Biochemist: The target is LYR motif-containing protein 9: MAPLRGAELVQTPLQLYRYLLRCCRQLPTKGIQEHYKHAVRQSFQVHSDEDNPERIQQIIRRAIEDADWIMNKYKKQN

The starting nanobody, numbered sequentially along its chain, is: QVQLVESGGGLVQAGDSLRLACAASGITVSSYTMGWFRQAPGKEREYIARISRSGGSTYYADSVKGRYTISRDNAKNTAYLQMNSLKPEDTANYYCAASRLEWFAVLEDDWDYWGQGTQVTVSS

Predicted structure:
Amino acid sequence: MAPLRGAELVQTPLQLYRYLLRCCRQLPTKGIQEHYKHAVRQSFQVHSDEDNPERIQQIIRRAIEDADWIMNKYKKQN
Amino acid sequence: QVQLVESGGGLVQAGDSLRLACAASGITVSSYTMGWFRQAPGKEREYIARISRSGGSTYYADSVKGRYTISRDNAKNTAYLQMNSLKPEDTANYYCAASRLEWFAVLEDDWDYWGQGTQVTVSS
Repeated sequence: MAPLRGAELVQTPLQLYRYLLRCCRQLPTKGIQEHYKHAVRQSFQVHSDEDNPERIQQIIRRAIEDADWIMNKYKKQN
Repeated sequence: QVQLVESGGGLVQAGDSLRLACAASGITVSSYTMGWFRQAPGKEREYIARISRSGGSTYYADSVKGRYTISRDNAKNTAYLQMNSLKPEDTANYYCAASRLEWFAVLEDDWDYWGQGTQVTVSS
């Protein structure tokens, strides 16, 4: 399950980066947003040289799963 | 139920090395991001090291970078923290933690399971 619309459209690292930053902006405080923005940047630096298409898609799926879990942690609703 | 049990702490002298182990039960270490935290008396808990569940990514705090190495042995279902060139300021209670998250275990409440801690004391 995706925390924001368009997760199913994320196919490239740049699209993932933009998607994750959109997720960060939904977090409840600026302090929390900045902690996760740092994590997003570090993760992209670590994986910046990956060129295997299957591994890139696995990375994208796992990042979206992580984002979903974190976003749901800060939601209490319904 | 999940348990993380740290071992390997003790009293050592500055310059010595120690290897901490975190034996897990109830989870498979290879399926979790494993991390180490420490807390010195009177201070906030410090996040010091992480190895991602895929094994492709590690993190070290600047205070320990170059001196500490996190690793894991999936066959023994155990994570390790090798600590070299220990200093008195490394004195702390050391905690192992595990998270389902691959990338974004950043804040303390991103970690699902915690050990009880093992004390490391470094004398000058």

Structural biologist: All structures and binding effects here are computed, not measured.

Biochemist: The first trial makes binder swaps R100H, L101I and F104R. R100 touches target W69, L101 touches target D66, W69 and I70, and F104 nestles among target L20, Y36 and V40. Is the set affinity-enhancing, affinity-reducing or neutral?

Structural biologist: Predicted to be affinity-reducing. No reliable pose emerges. Burying arginine's charge in a greasy pocket could be costly, but these CDR3 loop swaps aren't separated.

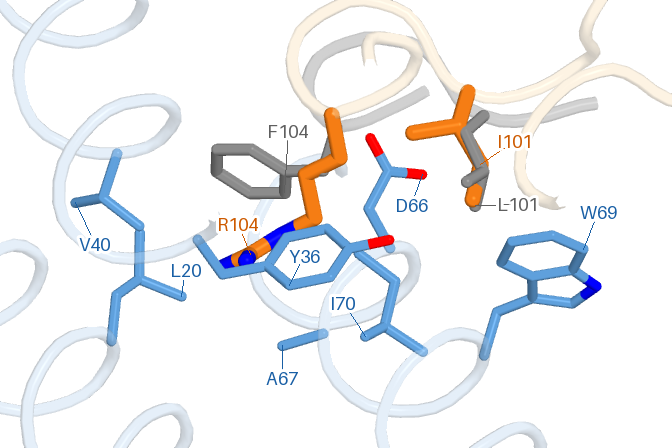
F104R and L101I, with old side chains gray, new ones orange, and target residues including L20, Y36 and W69 blue. These views use one predicted model apiece and draw its polar contacts as dashes; only those that persist from model to model count as bonds in the text.

Biochemist: Relative to the start, is F104W alone, in that pocket, a tighter or looser binder?

Structural biologist: Looser, in the prediction. Its placement is uncertain; perhaps the larger ring is hard to accommodate in this version of the nanobody.

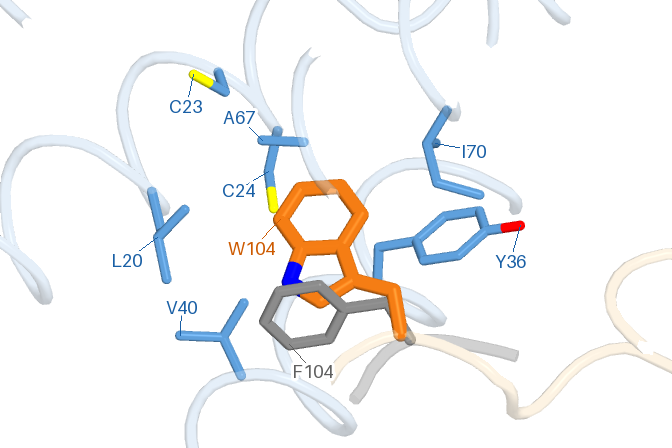
F104W among target L20, Y36, V40 and I70.

Biochemist: Tighter or looser after R100H alone, where arginine rests against target W69?

Structural biologist: Tighter, as modelled, so this becomes the working design. Histidine keeps the packing and adds a hydrogen bond to target W69, which may explain the gain, although binder F104 loses touch with target I70.

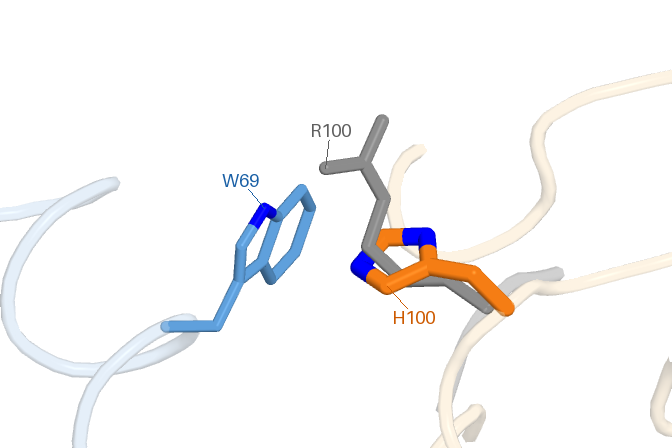
R100H beside target W69.

Biochemist: How would you categorise T58V and Y59F, in CDR2, together with F104W? T58 grazes target V46, Y59 meets target Q42, and F104 occupies its pocket.

Structural biologist: Affinity-reducing, by prediction, with no dependable pose. The tryptophan is a suspect, given its earlier result, but the CDR2 swaps may contribute.

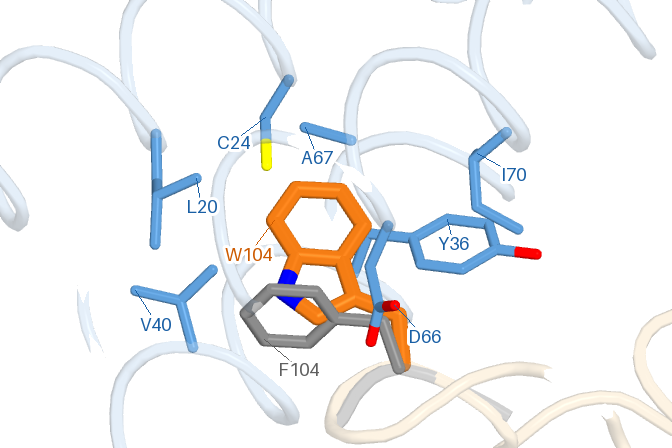
F104W with target L20, Y36, V40 and D66.

Biochemist: Against the working design, how does Y59W with L101F and E102M bind? Y59 touches target Q42, L101 touches target D66 and W69, and E102 forms a salt bridge with target R62.

Structural biologist: Far more loosely, the prediction says. The geometry is unresolved, so crowding by larger rings and loss of the charge pair are only possibilities.

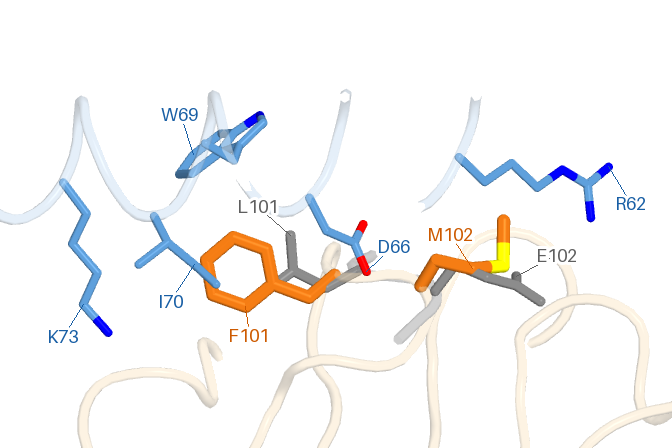
L101F and E102M near target R62, D66 and W69.

Biochemist: Tighter or looser with F104W alone, now that the binder carries H100? The phenylalanine contacts target L20, A39, V40, A63 and D66.

Structural biologist: Again predicted looser, with no settled pose. H100 apparently isn't enough to make tryptophan fit.

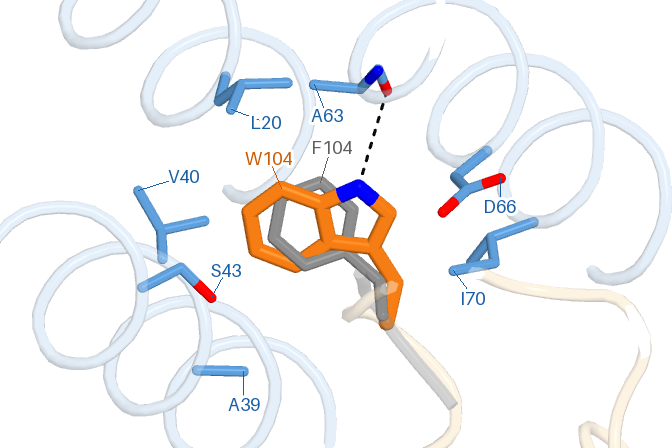
F104W amid target L20, A39, V40 and A63.

Biochemist: Categorise S52R, D109S and D110W. S52, in CDR2, has no steady contact. Both CDR3 aspartates pair with target K73, and D110 also hydrogen-bonds to target Y36.

Structural biologist: Computed as affinity-enhancing, and all three carry forward. The pose shifts. R52 hydrogen-bonds to target H47, pairs with target E50 and touches target I59. S109 hydrogen-bonds to target H35, while W110 lies against target H35, A39 and I70. Binder W103 also reaches target L16 and L20. Together, the new polar and hydrophobic contacts probably outweigh the lost salt bridges.

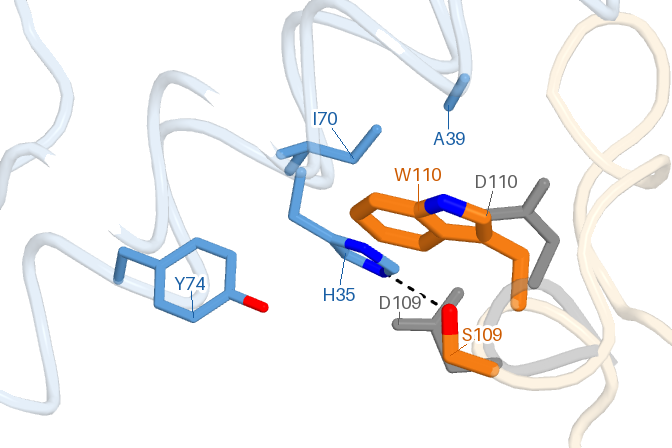
D110W and D109S near target H35, A39 and I70, with the old binder laid onto the new pose.

Biochemist: Relative to that design, is H100R with S109G and W110D tighter or looser? H100 leans on target W69, and the other two hold the contacts you just described.

Structural biologist: Predicted to be much looser, and it can't be placed reliably. Undoing the helpful histidine while removing serine's hydroxyl and tryptophan's ring may leave the shifted loop unsupported.

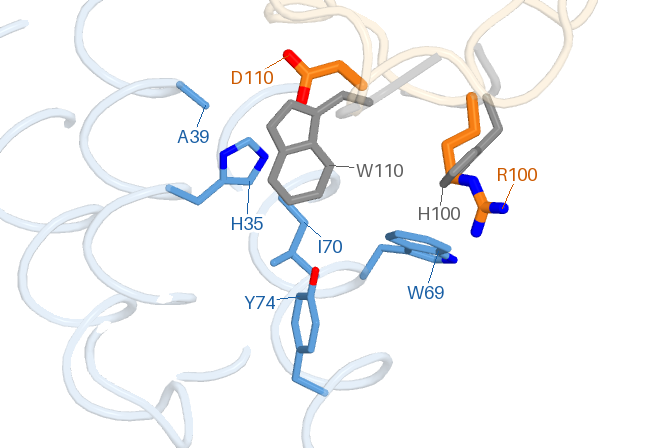
W110D and H100R near target H35, W69 and I70, with the variant laid onto the earlier pose.

Biochemist: Tighter or looser after R52F, W103H and S109T? R52 pairs with target E50, W103 sits among target L20, F44, H47 and I59, and S109 bonds to target H35.

Structural biologist: Much looser is the expectation. No clear pose results, but histidine would plausibly fill tryptophan's space poorly, and phenylalanine cannot keep arginine's salt bridge.

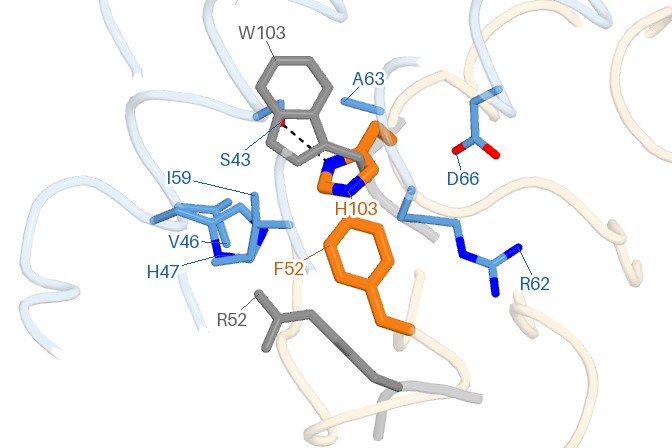
W103H and R52F by target S43, H47 and I59.

Biochemist: Which category fits F104W, W110D and W111Y? F104 sits in the pocket by target L20 and V40, W110 touches target H35, A39 and I70, and W111, also in CDR3, has no stable contact.

Structural biologist: Strongly affinity-enhancing, as predicted, giving a new working design. The pose shifts again. W104 keeps the pocket packing, adds target S43 and A63, and hydrogen-bonds to that alanine's backbone, which phenylalanine's ring cannot do. D110 regains target Y36 and K73, binder Y59 gains a hydrogen bond to target H47, and Y111 makes no steady contact. Since F104W alone was unfavorable twice, its fit probably depends on the surrounding binder residues. No single swap earns the credit.

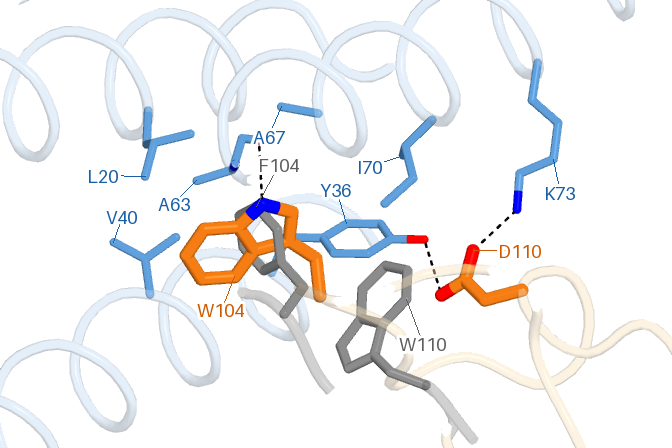
F104W and W110D with target L20, Y36, A63 and K73.

Biochemist: Compared with this working design, is Y59E tighter or looser? The tyrosine lies along target Q42, S43 and V46, besides bonding to target H47.

Structural biologist: Far looser, computationally. Glutamate retains only target Q42, and binder W104 loses its packing against target A63. The broad aromatic ring seems to cover this helix in a way a flexible, charged side chain cannot.

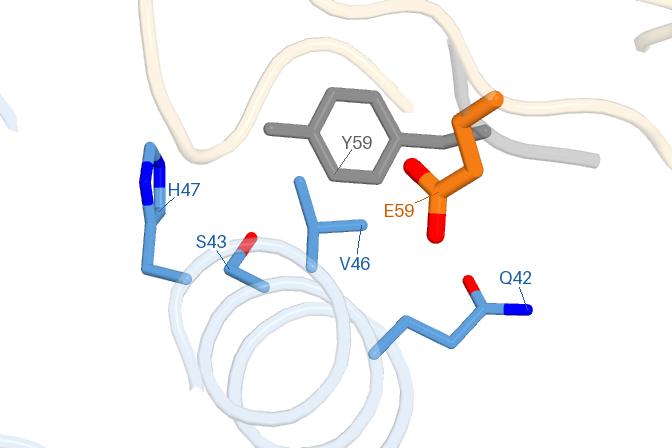
Y59E beside target Q42, S43, V46 and H47.

Biochemist: Tighter or looser after H100Q, L101Y and D110H? H100 contacts target R62 and W69, L101 meets target D66, W69 and I70, and D110 holds target Y36 and K73.

Structural biologist: Predicted far looser, without a trustworthy pose. Losing the negative charge facing target K73 may matter, as may extra bulk at binder position 101.

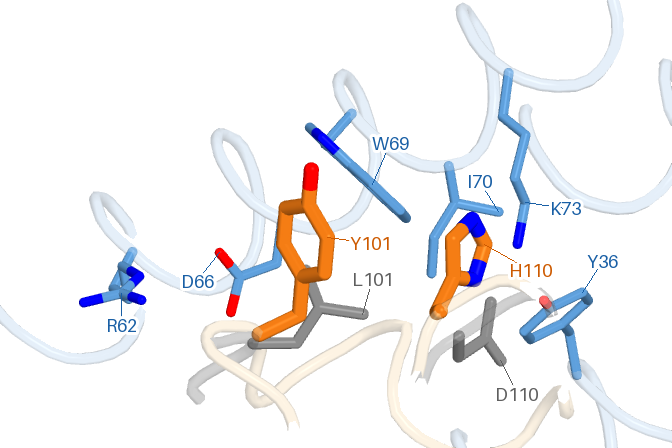
D110H and L101Y near target Y36, W69 and K73, with the variant laid onto the earlier pose.

Biochemist: Categorise W103L, L107V and D110N. W103 presses against target S43, H47 and I59, L107 against target I32, H35 and Y36, and D110 pairs with target K73.

Structural biologist: Sharply affinity-reducing in the prediction. The arrangement is uncertain, but shrinking two hydrophobic side chains and neutralising a charge could loosen CDR3 along its length.

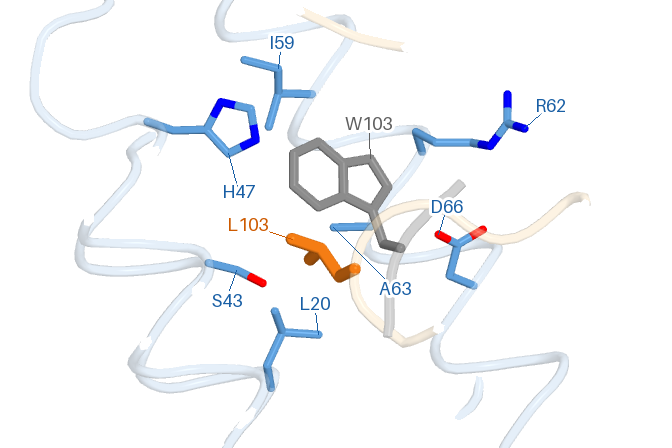
W103L among target S43, H47, I59 and A63.

Biochemist: Against the working design, is H100Y with L101E and W104N tighter or looser? H100 and L101 both touch target W69, and W104 fills the pocket.

Structural biologist: Expected to be much looser, with no convincing pose. Asparagine probably leaves the pocket underfilled, and glutamate could be repelled by target D66.

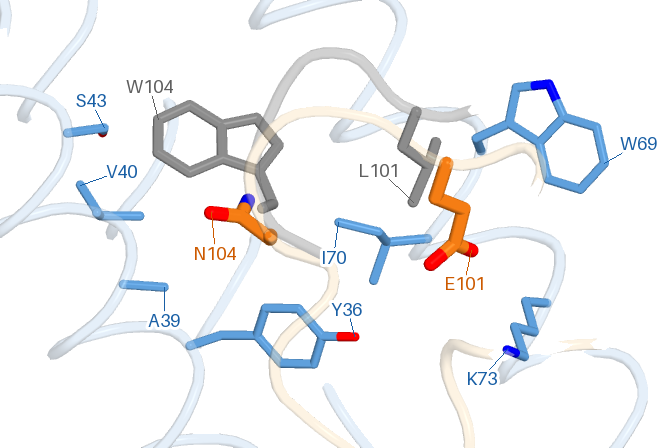
W104N and L101E near target Y36, V40, W69 and I70.

Biochemist: Tighter or looser after S109W? Serine now hydrogen-bonds to target K73 through both backbone and side chain.

Structural biologist: Far looser, as computed. The binder can't be positioned with confidence; a large ring may not fit where the small hydroxyl was bonding.

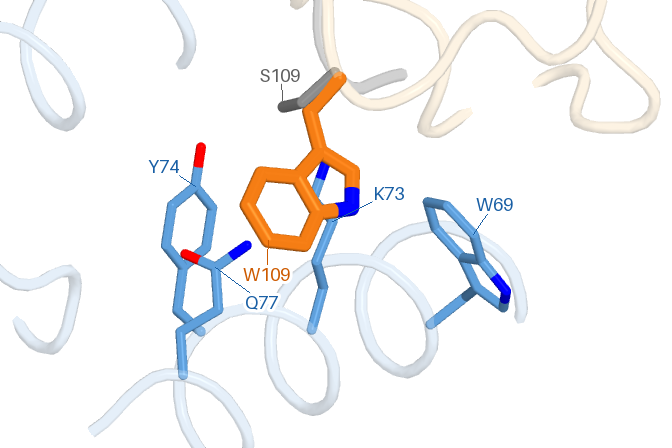
S109W near target W69, K73 and Y74, with the variant laid onto the earlier pose.

Biochemist: How do you categorise L101R? Leucine rests on target D66, W69 and I70.

Structural biologist: Predicted to be strongly affinity-reducing. Arginine keeps target D66 and W69 and even forms a salt bridge with that aspartate, while binder E102 regains one with target R62. But position 101 loses target I70, and binder H100 comes off target W69. The charge pairs apparently don't repay the lost packing.

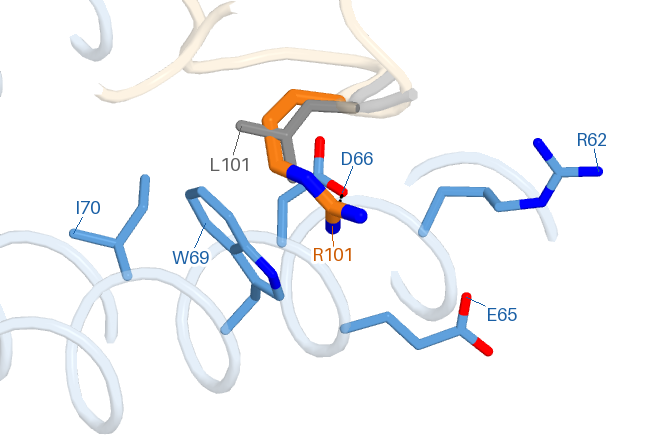
L101R with target D66, W69 and I70.

Biochemist: Relative to the working design, is R52E with S57T and H100Y tighter or looser? R52 and S57, in CDR2, only brush target H47, while H100 contacts target R62 and W69.

Structural biologist: Much looser, by prediction, and there is no firm pose to explain it. Glutamate might be repelled by target E50, or tyrosine might be too large beside target W69.

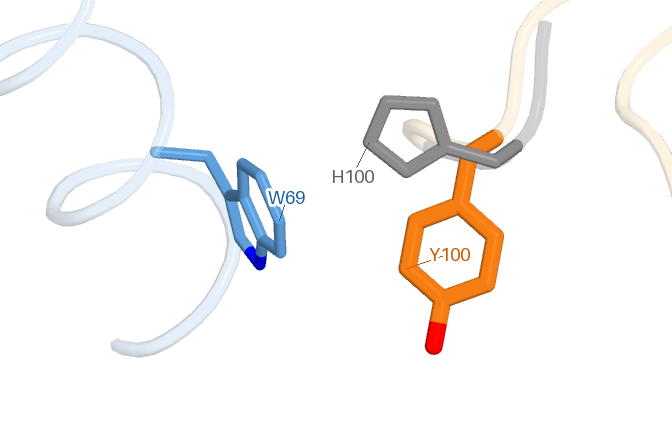
H100Y beside target W69.

Biochemist: Tighter or looser after H100R, W103F and S109G? H100's backbone bonds to target R62, W103 spans target S43, H47, I59, R62 and A63, and S109 bonds to target K73.

Structural biologist: Modelled as far looser. R100 still touches target W69 but lacks the backbone bond, F103 no longer reaches target S43 or H47, and G109 keeps only its backbone bond to target K73. Each loss could contribute.

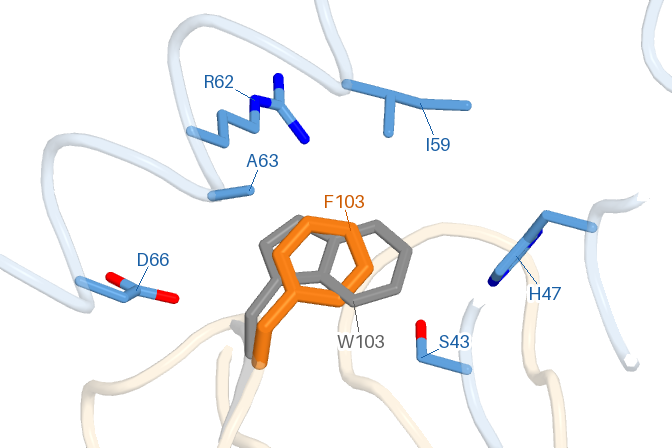
W103F among target S43, H47, I59 and R62.

Biochemist: Which design comes out best overall?

Structural biologist: The one carrying S52R, R100H, F104W, D109S and W111Y. It has a confidently modelled interface and is predicted to bind far more tightly than the start: QVQLVESGGGLVQAGDSLRLACAASGITVSSYTMGWFRQAPGKEREYIARIRRSGGSTYYADSVKGRYTISRDNAKNTAYLQMNSLKPEDTANYYCAASHLEWWAVLESDYDYWGQGTQVTVSS

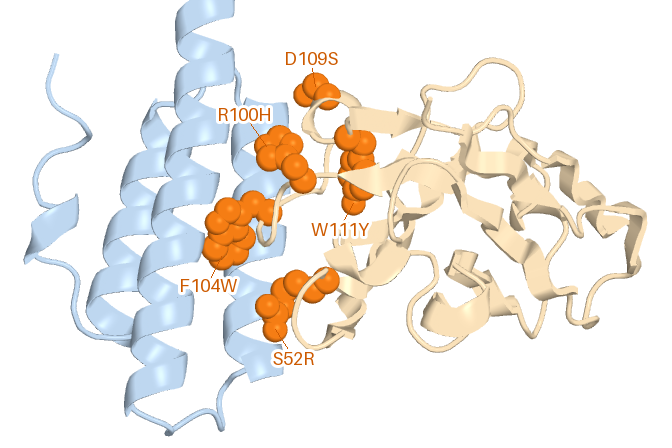
The final complex, with the target pale blue, the binder pale orange, and side chains that differ from the start as orange spheres.

Biochemist: So what does this target want from a binder?

Structural biologist: The predictions favor a hydrophobic CDR3 core laid against the target's helices. Binder W103 reaches from target H47 to A63, and W104 fills the pocket by target L20 and V40, though phenylalanine does better there in the early designs. Leucines at 101 and 107 cover target I70 and Y36 respectively, and the aromatic Y59 in CDR2 extends the interface along target Q42 to H47.

Around that core, they favor polar side chains: histidine over arginine at 100 beside target W69, a small serine at 109 bonding to target K73, and aspartate at 110 engaging target Y36 and K73.

They argue against glutamate at binder position 59, arginine at 101 and great bulk at 109. Smaller residues at 103 and strongly polar ones at 104 also look unfavorable, although that evidence comes only from combined swaps.